Engineer: What surface does this nanobody cover?

Analyst: A tyrosine-bearing loop and neighbouring helices on an alphaproteobacterial contact-dependent growth inhibition system immunity protein. All structures and outcomes here are computed, with no experimental backing.

Engineer: The target is MSTSNHIDRFKTLQELEGEDWGDPETAETPMIGRVLALRRKPLHTLSDGEVRLAIGQKVSLPYLLELAIERLRLDPLIEGDYYPGDVLSALVHLDEEDWHGKDDLRAELTKLFRKAMKQSTDDAQAFRKSLELPPNGHRMN

The starting nanobody, numbered sequentially, is QVQLVESGGGLVQVGGSLRLSCVVSGSIFSMYAVGWYRQAPGKRREMVADITTRGRTNYAGSVKGRFTISRDNAKKTSYLQMNNVKPEDTGVYYCRLIGLIDYWGQGTQVTVSS

The predicted pose of the binder on its target:
């Protein structure tokens, strides 16, 4: 948690956490390599795909939850590497404990999810009637 | 309304080939990743393959090198090409549209016999 609830977007996750997880070039898998690499990039330079990946792997959530919500405010249907709304979906699938100390962001996620449903095709309206955003990301599947 | 209809299942000999299709009604197809899943009797439904909106593919280890997933956005169709089939490939195959909302087909039976 930053001293003023502001996260310096020009710093890397490695700098913010004070931890070096290792060299991307030594990674055992491409996915591990991508995670190691994104930790060495300034936050503002992370692609939507890198944000989605890191959230899906529960990497550095205290920093990435805020970054993701900021981007979703602009467009809740941003597409990382999978499908439009995949960043939003990654957040929805997080467990309750993953939001520790971030209740305001979690409440905002609920509003962003509803906004995404409104922006989707006719099929999204039918889906919206059948779903509520749970306290944890859960039932989207 | 979105509906998914699988077809192309049936009886196939060990070592043979079969092509499954999943036709999707509705204009949203191109905005979803597509997955194929299967369920053998007495077993859990398992992922077989998926393909992203941009065409990147992933396969279960048990089918890699034998199965190929593809999609044709103009026809709103995903295909699962099954080559060199084995008895353990027997089961009901389901297609899934993967997105903010998931949609599932009703399934098509594949039975591999010697």
């Amino acid at each position: 948690m930053s001293t003023s609830n502001h996260i310096d977007r020009f710093k890397t996750l490695q700098e913010l956490e004070g931890e070096d997880w290792g060299d991307p070039e030594t990674a055992e898998t491409p996915m591990i390599g991508r995670v190691l690499a994104l930790r060495r990039k300034p936050l503002h330079t992370l692609s939507d795909g890198e944000v989605r990946l890191a959230i899906g792997q529960k990497v550095s959530l205290p920093y990435l939850l805020e970054l993701a919500i900021e981007r979703l405010r602009l467009d809740p249907l941003i597409e990382g590497d999978y499908y439009p709304g995949d960043v939003l979906s990654a957040l929805v699938h997080l467990d309750e404990e993953d939001w520790h100390g971030k209740d305001d962001l979690r409440a905002e996620l609920t509003k962003l999810f509803r906004k995404a449903m409104k922006q989707s095709t006719d099929d999204a309206q039918a889906f919206r009637k059948s779903l509520e955003l749970p306290p944890n990301g859960h039932r989207m599947n | 309304q979105v509906q998914l209809v699988e077809s192309g299942g049936g009886l196939v000999q060990v070592g043979g080939s079969l092509r499954l299709s999943c036709v999707v009604s509705g204009s949203i197809f191109s905005m979803y990743a597509v997955g194929w899943y299967r369920q053998a009797p007495g077993k859990r439904r398992e992922m077989v393959a998926d393909i992203t909106t941009r065409g990147r593919t992933n396969y279960a280890g048990s089918v890699k090198g034998r199965f190929t997933i593809s999609r044709d956005n103009a026809k709103k169709t995903s295909y699962l090409q099954m080559n060199n089939v084995k008895p353990e490939d027997t089961g009901v195959y389901y297609c899934r549209l993967i997105g903010l909302i998931d949609y599932w087909g009703q399934g098509t039976q594949v039975t591999v016999s010697s």

Binder S30, in CDR1, has no lasting target contact. Does S30P improve complementarity?

Analyst: No, predicted binding worsens, with no reliable pose. Proline may restrict the loop unfavourably in this setting.

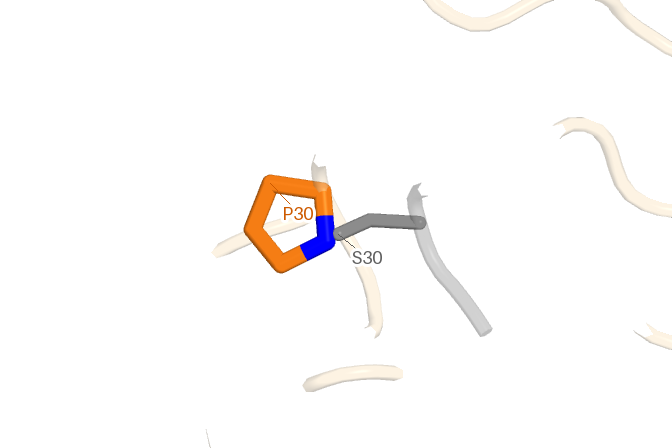
S30P has no target residue near enough to draw; close-ups show old side chains gray, new ones orange and target residues blue. The close-ups each come from a single predicted structure, whose polar contacts are dashed; the text counts only contacts that most of the models share.

Engineer: In CDR3, G99 grazes target Y83, L100 rests against target L88 and M117, and D102 meets target N141. Does G99I+L100G+D102N give better affinity than the incumbent, still the starting design?

Analyst: No, poorer predicted affinity, and an uncertain pose. Removing leucine's hydrophobic bulk could be responsible, but the substitutions are not separated.

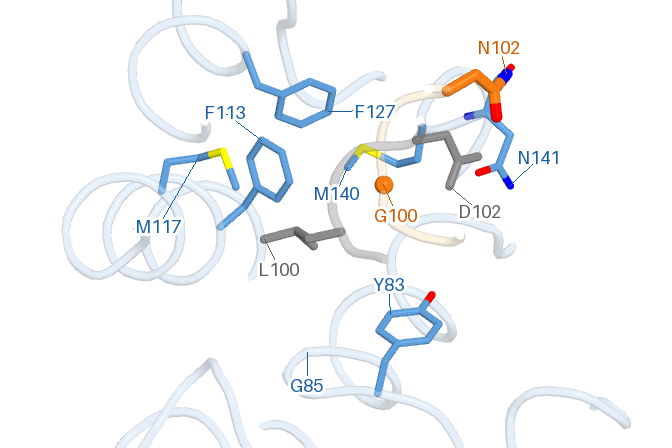
L100G and D102N near target Y83, M117 and N141.

Engineer: Also in CDR3, R96 brushes target N141 and I98 lies against target Y82 and Y83. What is your verdict on R96F+I98V+L100G?

Analyst: A predicted hindrance, without a dependable pose. I98V and L100G both shrink nonpolar side chains, possibly leaving gaps.

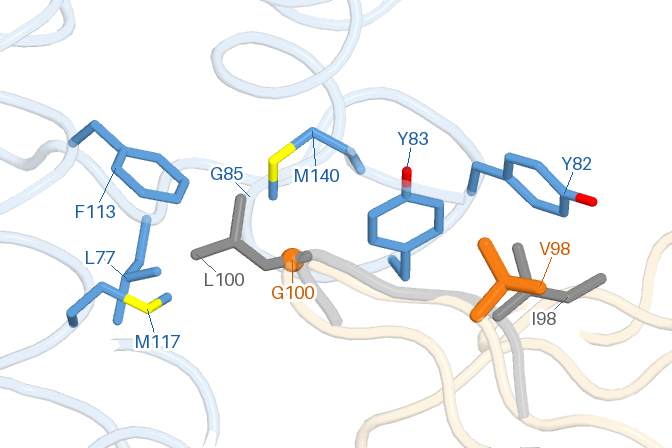
L100G and I98V near target Y82, Y83 and M117.

Engineer: In CDR2, D50 hydrogen-bonds to target Y82 and T52 leans on it, while CDR3's Y103 skims target D123. How does D50Y+T52D+Y103N affect the bound state?

Analyst: It is destabilised in the model, and placement is unclear. Added bulk and relocated charge may disturb Y82's surroundings.

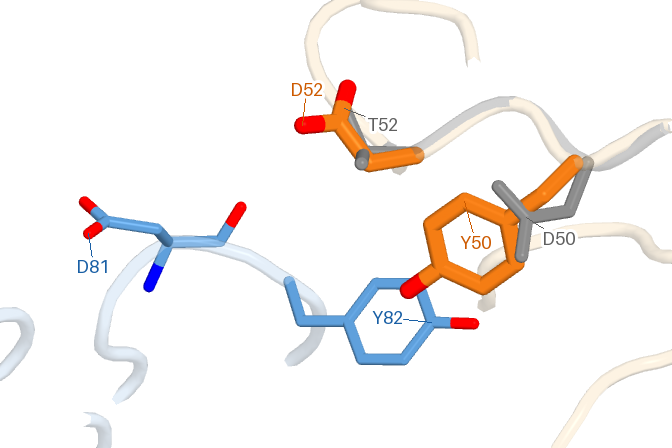
D50Y and T52D beside target D81 and Y82.

Engineer: CDR2's R54 forms a salt bridge with target E79. Does R54K+L100I+D102S, which also alters those CDR3 contacts with L88, M117 and N141, sacrifice strength?

Analyst: No, predicted strength is roughly preserved, though the incumbent stays. The binder shifts: K54 only grazes target E79 and G80, I100 meets target G85 and L88, S102 has no steady partner, and binder I101 leaves target F127. The contacts don't explain the tie.

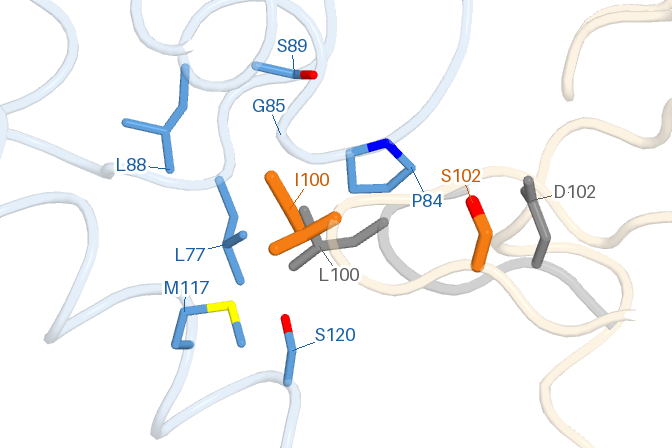
L100I and D102S near target G85, L88 and M117.

Engineer: Does D50P+R54K+G99S, at the positions facing target Y82, E79 and Y83, improve recognition?

Analyst: No, predicted recognition worsens, and no pose is trustworthy. Proline cannot make D50's hydrogen bond and may distort the strand, though any of these substitutions could contribute.

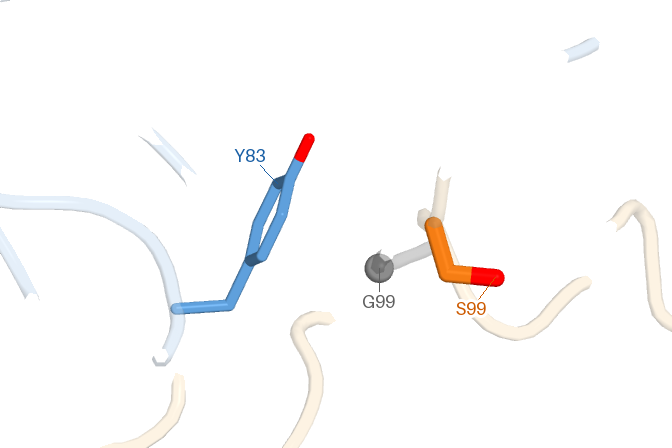
G99S beside target Y83.

Engineer: CDR1's M31 lightly touches target Y83 and P84. Does M31F make a better fit?

Analyst: No, modelled binding worsens, with the placement unresolved. A rigid ring may be hard to accommodate in this arrangement.

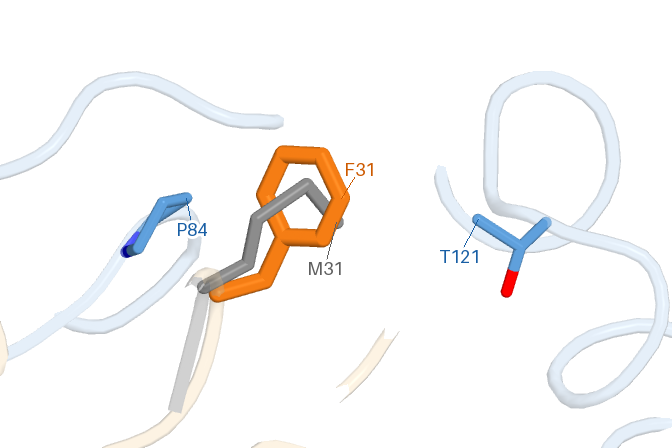
M31F near target P84 and T121.

Engineer: A33, also in CDR1, sits against target Y82. Does A33M raise affinity over the incumbent?

Analyst: Yes, better predicted affinity, making this the incumbent. M33 still meets Y82, and its longer, flexible side chain probably covers the ring more fully. The pose moves, giving up binder D50's hydrogen bond to Y82 and binder I101's contact with target F127.

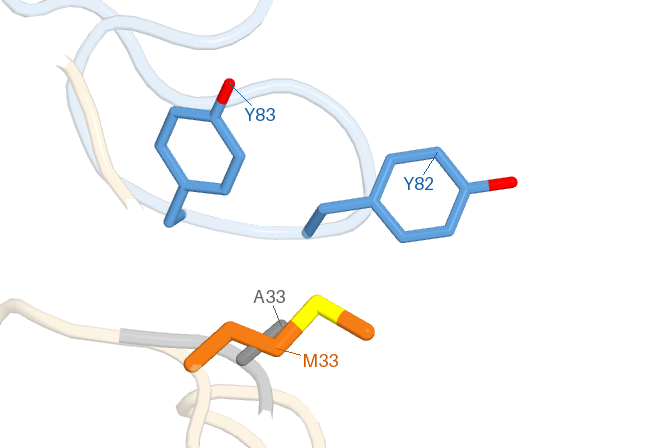
A33M beside target Y82 and Y83.

Engineer: Binder L100 now nestles among target G85, L88, A116 and M117. Is L100R a help or a hindrance?

Analyst: A large predicted hindrance, leaving no credible pose. Burying a charge in that nonpolar patch is probably costly.

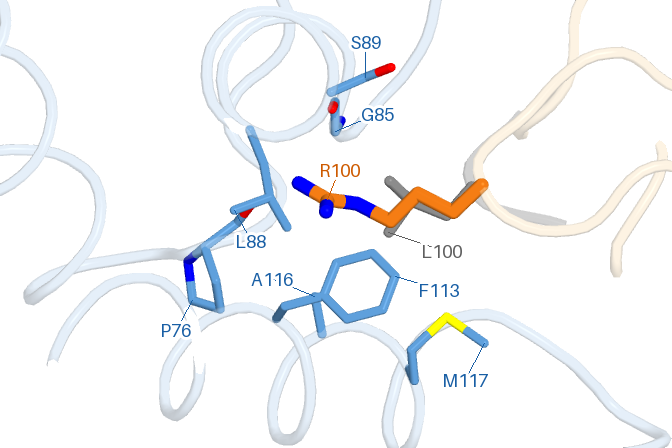
L100R among target L88, F113, A116 and M117.

Engineer: In CDR1, S27 and S30 lack steady partners, and M31 grazes target Y83 and P84. What does S27D+S30P+M31F do to the bound state?

Analyst: It is greatly stabilised in the prediction, and this becomes the incumbent, retaining M33. The binder repositions so CDR1 lies along a target helix: D27 against A124 and R128, P30 against F127, and F31 against D123 and F127. Binder framework residue K76 also reaches F127, and binder L100 gains target F113.

S30P and M31F each lost alone, before A33M, so their value seems to depend on context. Both rings plausibly suit F127's aromatic face, but no single substitution can take the credit.

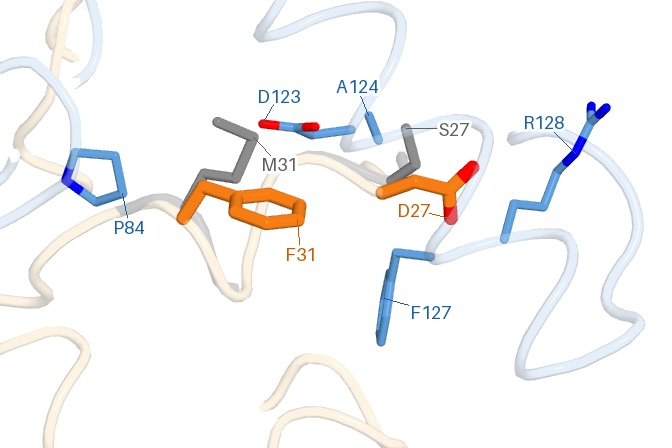
M31F and S27D near target D123, A124, F127 and R128.

Engineer: Binder R54 still pairs with target E79. Does R54K alone cost strength?

Analyst: No, computed strength is about the same. Lysine keeps the salt bridge, suggesting either positive side chain serves, although binder T53 loses contact with target P84. The incumbent keeps arginine.

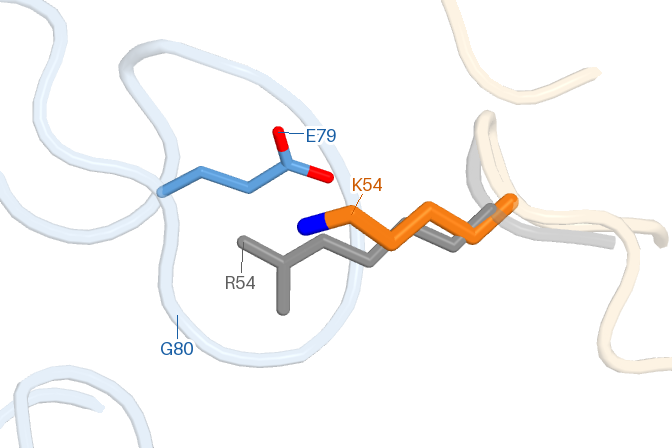
R54K beside target E79 and G80.

Engineer: Binder D27 lies against target A124 and R128. Does D27M improve recognition?

Analyst: No, predicted recognition is far worse, with no settled pose. A short, negative side chain may suit the positive R128, although the incumbent shows packing there rather than a salt bridge.

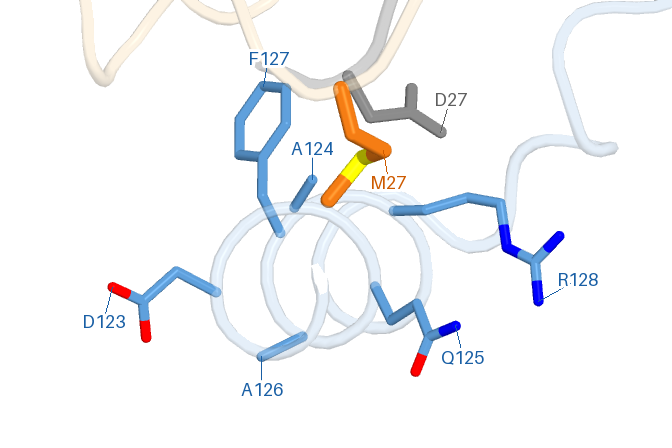
D27M near target A124, F127 and R128.

Engineer: Back at the salt bridge to target E79, does R54N improve complementarity?

Analyst: No, predicted binding worsens. The shorter, neutral asparagine scarcely reaches E79. Binder T53 loses target P84 again, but that also happens with lysine, so the missing salt bridge is the likelier cause.

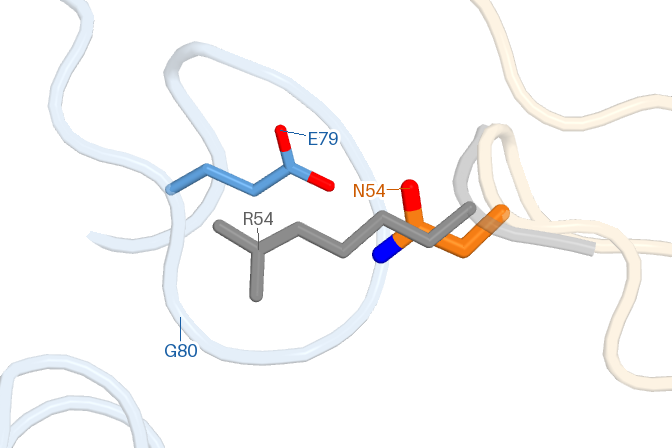
R54N beside target E79 and G80.

Engineer: Binder G99 now brushes target Y83 and S89, while D27 and R54 face target R128 and E79. Does D27N+R54K+G99P beat the incumbent's affinity?

Analyst: No, expected affinity is much poorer, and the pose is doubtful. R54K is tolerated alone, so suspicion falls on neutralising D27, stiffening CDR3 with proline, or both.

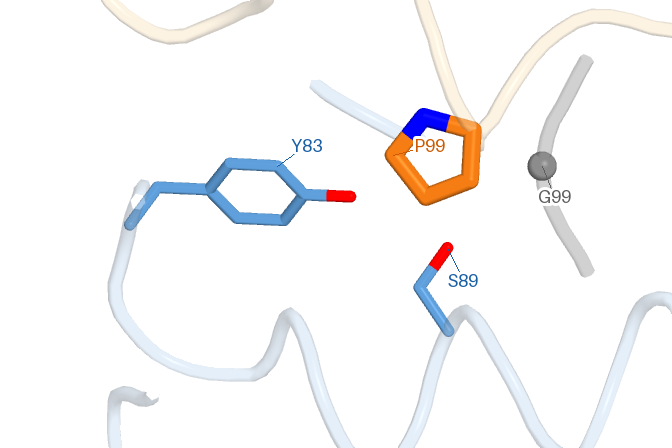
G99P beside target Y83 and S89.

Engineer: CDR1's G26 has no steady partner. CDR2's T53 hydrogen-bonds to target E79 and the Y82 backbone, and rests on Y83 and P84, beside R54's salt bridge. Your verdict on G26L+T53S+R54E?

Analyst: A severe predicted hindrance, with no convincing pose. Glutamate would probably repel E79, and serine lacks threonine's methyl for packing. G26L's share is unknown.

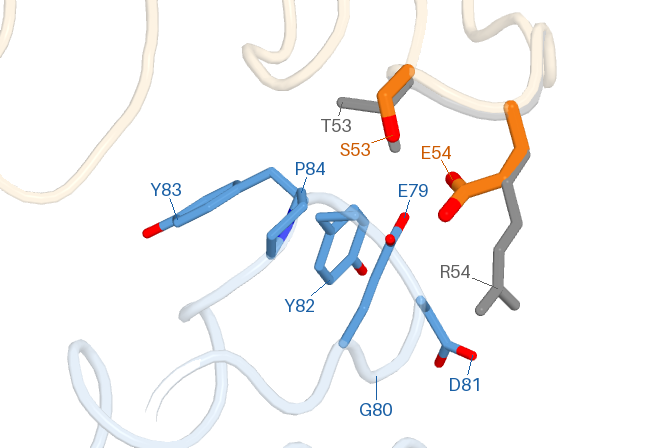
T53S and R54E near target E79, Y82, Y83 and P84.

Engineer: Binder T52 contacts target Y82, next to those same T53 and R54 interactions. How does T52S+T53H+R54F change the bound state?

Analyst: It is strongly destabilised in the model, and placement is unreliable. Phenylalanine cannot form the salt bridge, and histidine may crowd the close approach to Y82's backbone.

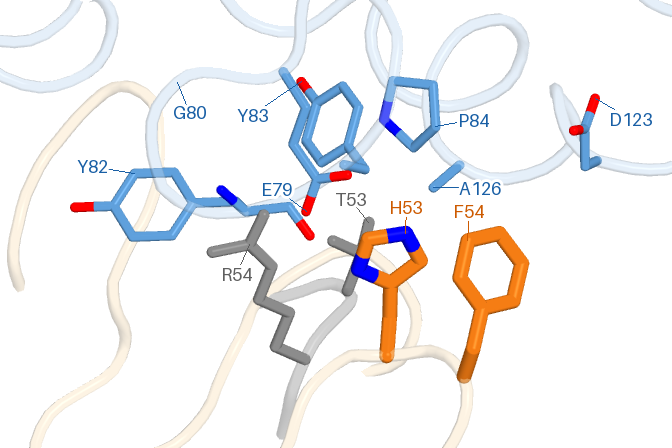
T53H and R54F near target E79, Y82 and Y83.

Engineer: Binder F31 presses against target D123 and F127. Does F31Y sacrifice strength?

Analyst: Yes, predicted strength drops sharply. Y31 hydrogen-bonds to D123's backbone and touches D123 and A124, and binder G99 gains a backbone hydrogen bond to target Y83. However, both Y31 and binder K76 are off F127. The new hydrogen bonds apparently cannot replace that packing.

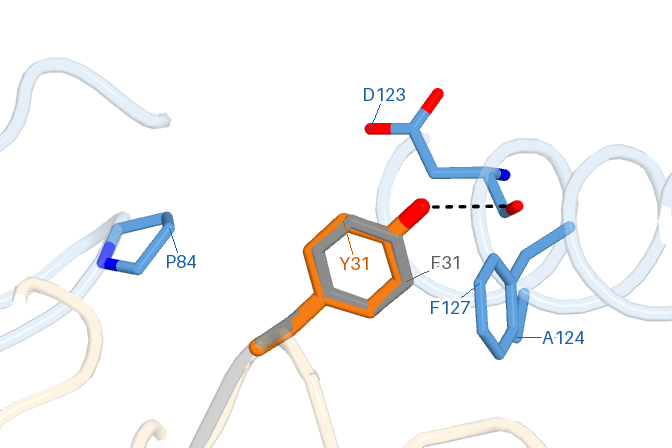
F31Y near target D123, A124 and F127.

Engineer: Binder L100 contacts target L77, G85, F113, A116 and M117. Does L100M improve recognition?

Analyst: No, modelled recognition worsens. M100 keeps F113, A116 and M117 but misses L77 and G85, and binder I101 loses M117. Branched leucine seems to fill this patch better than unbranched methionine.

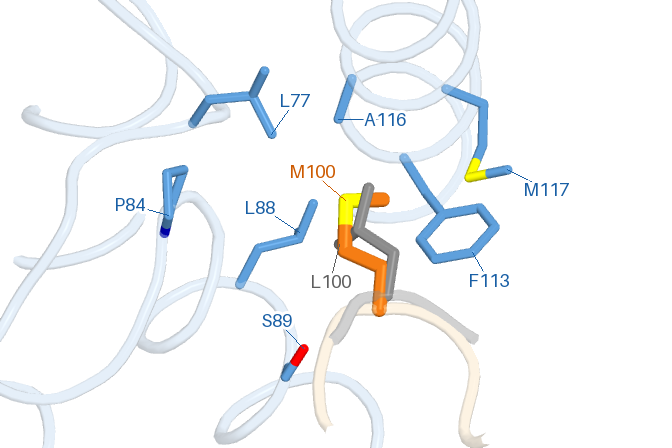
L100M among target L77, F113, A116 and M117.

Engineer: Which design is best overall?

Analyst: The one carrying S27D+S30P+M31F+A33M, with a confidently modelled interface and far better predicted binding than the start. Its sequence is QVQLVESGGGLVQVGGSLRLSCVVSGDIFPFYMVGWYRQAPGKRREMVADITTRGRTNYAGSVKGRFTISRDNAKKTSYLQMNNVKPEDTGVYYCRLIGLIDYWGQGTQVTVSS

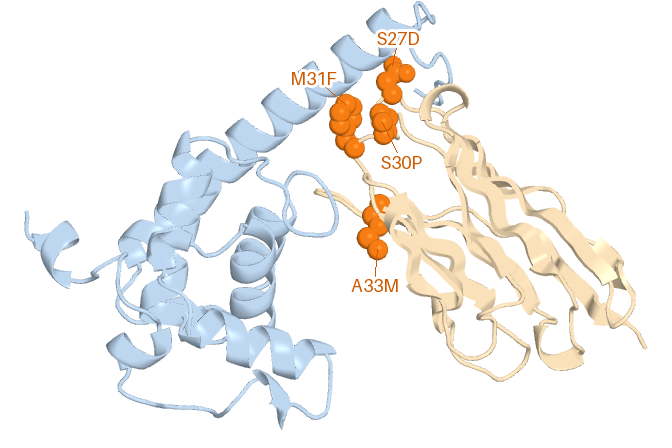
The final complex, with the target pale blue, the binder pale orange and side chains differing from the start as orange spheres.

Engineer: What does this target want from a binder?

Analyst: On the target's loop, the predictions favor methionine at binder position 33 against Y82, and arginine or lysine at 54 pairing with E79. The best design also keeps T52 and the hydrogen-bonding T53, though neither is tested alone.

On the helices, they favor leucine at 100 in the nonpolar patch around target F113, A116 and M117, with I101 alongside. In CDR1, they favor D27 near target R128, together with P30 and F31 against target F127.

They argue against charge or methionine at 100, methionine at 27, losing the positive charge at 54, and a tyrosine at 31 that trades aromatic packing for hydrogen bonds. The CDR1 residues are best treated as a set, since P30 and F31 each fare worse alone in the starting design.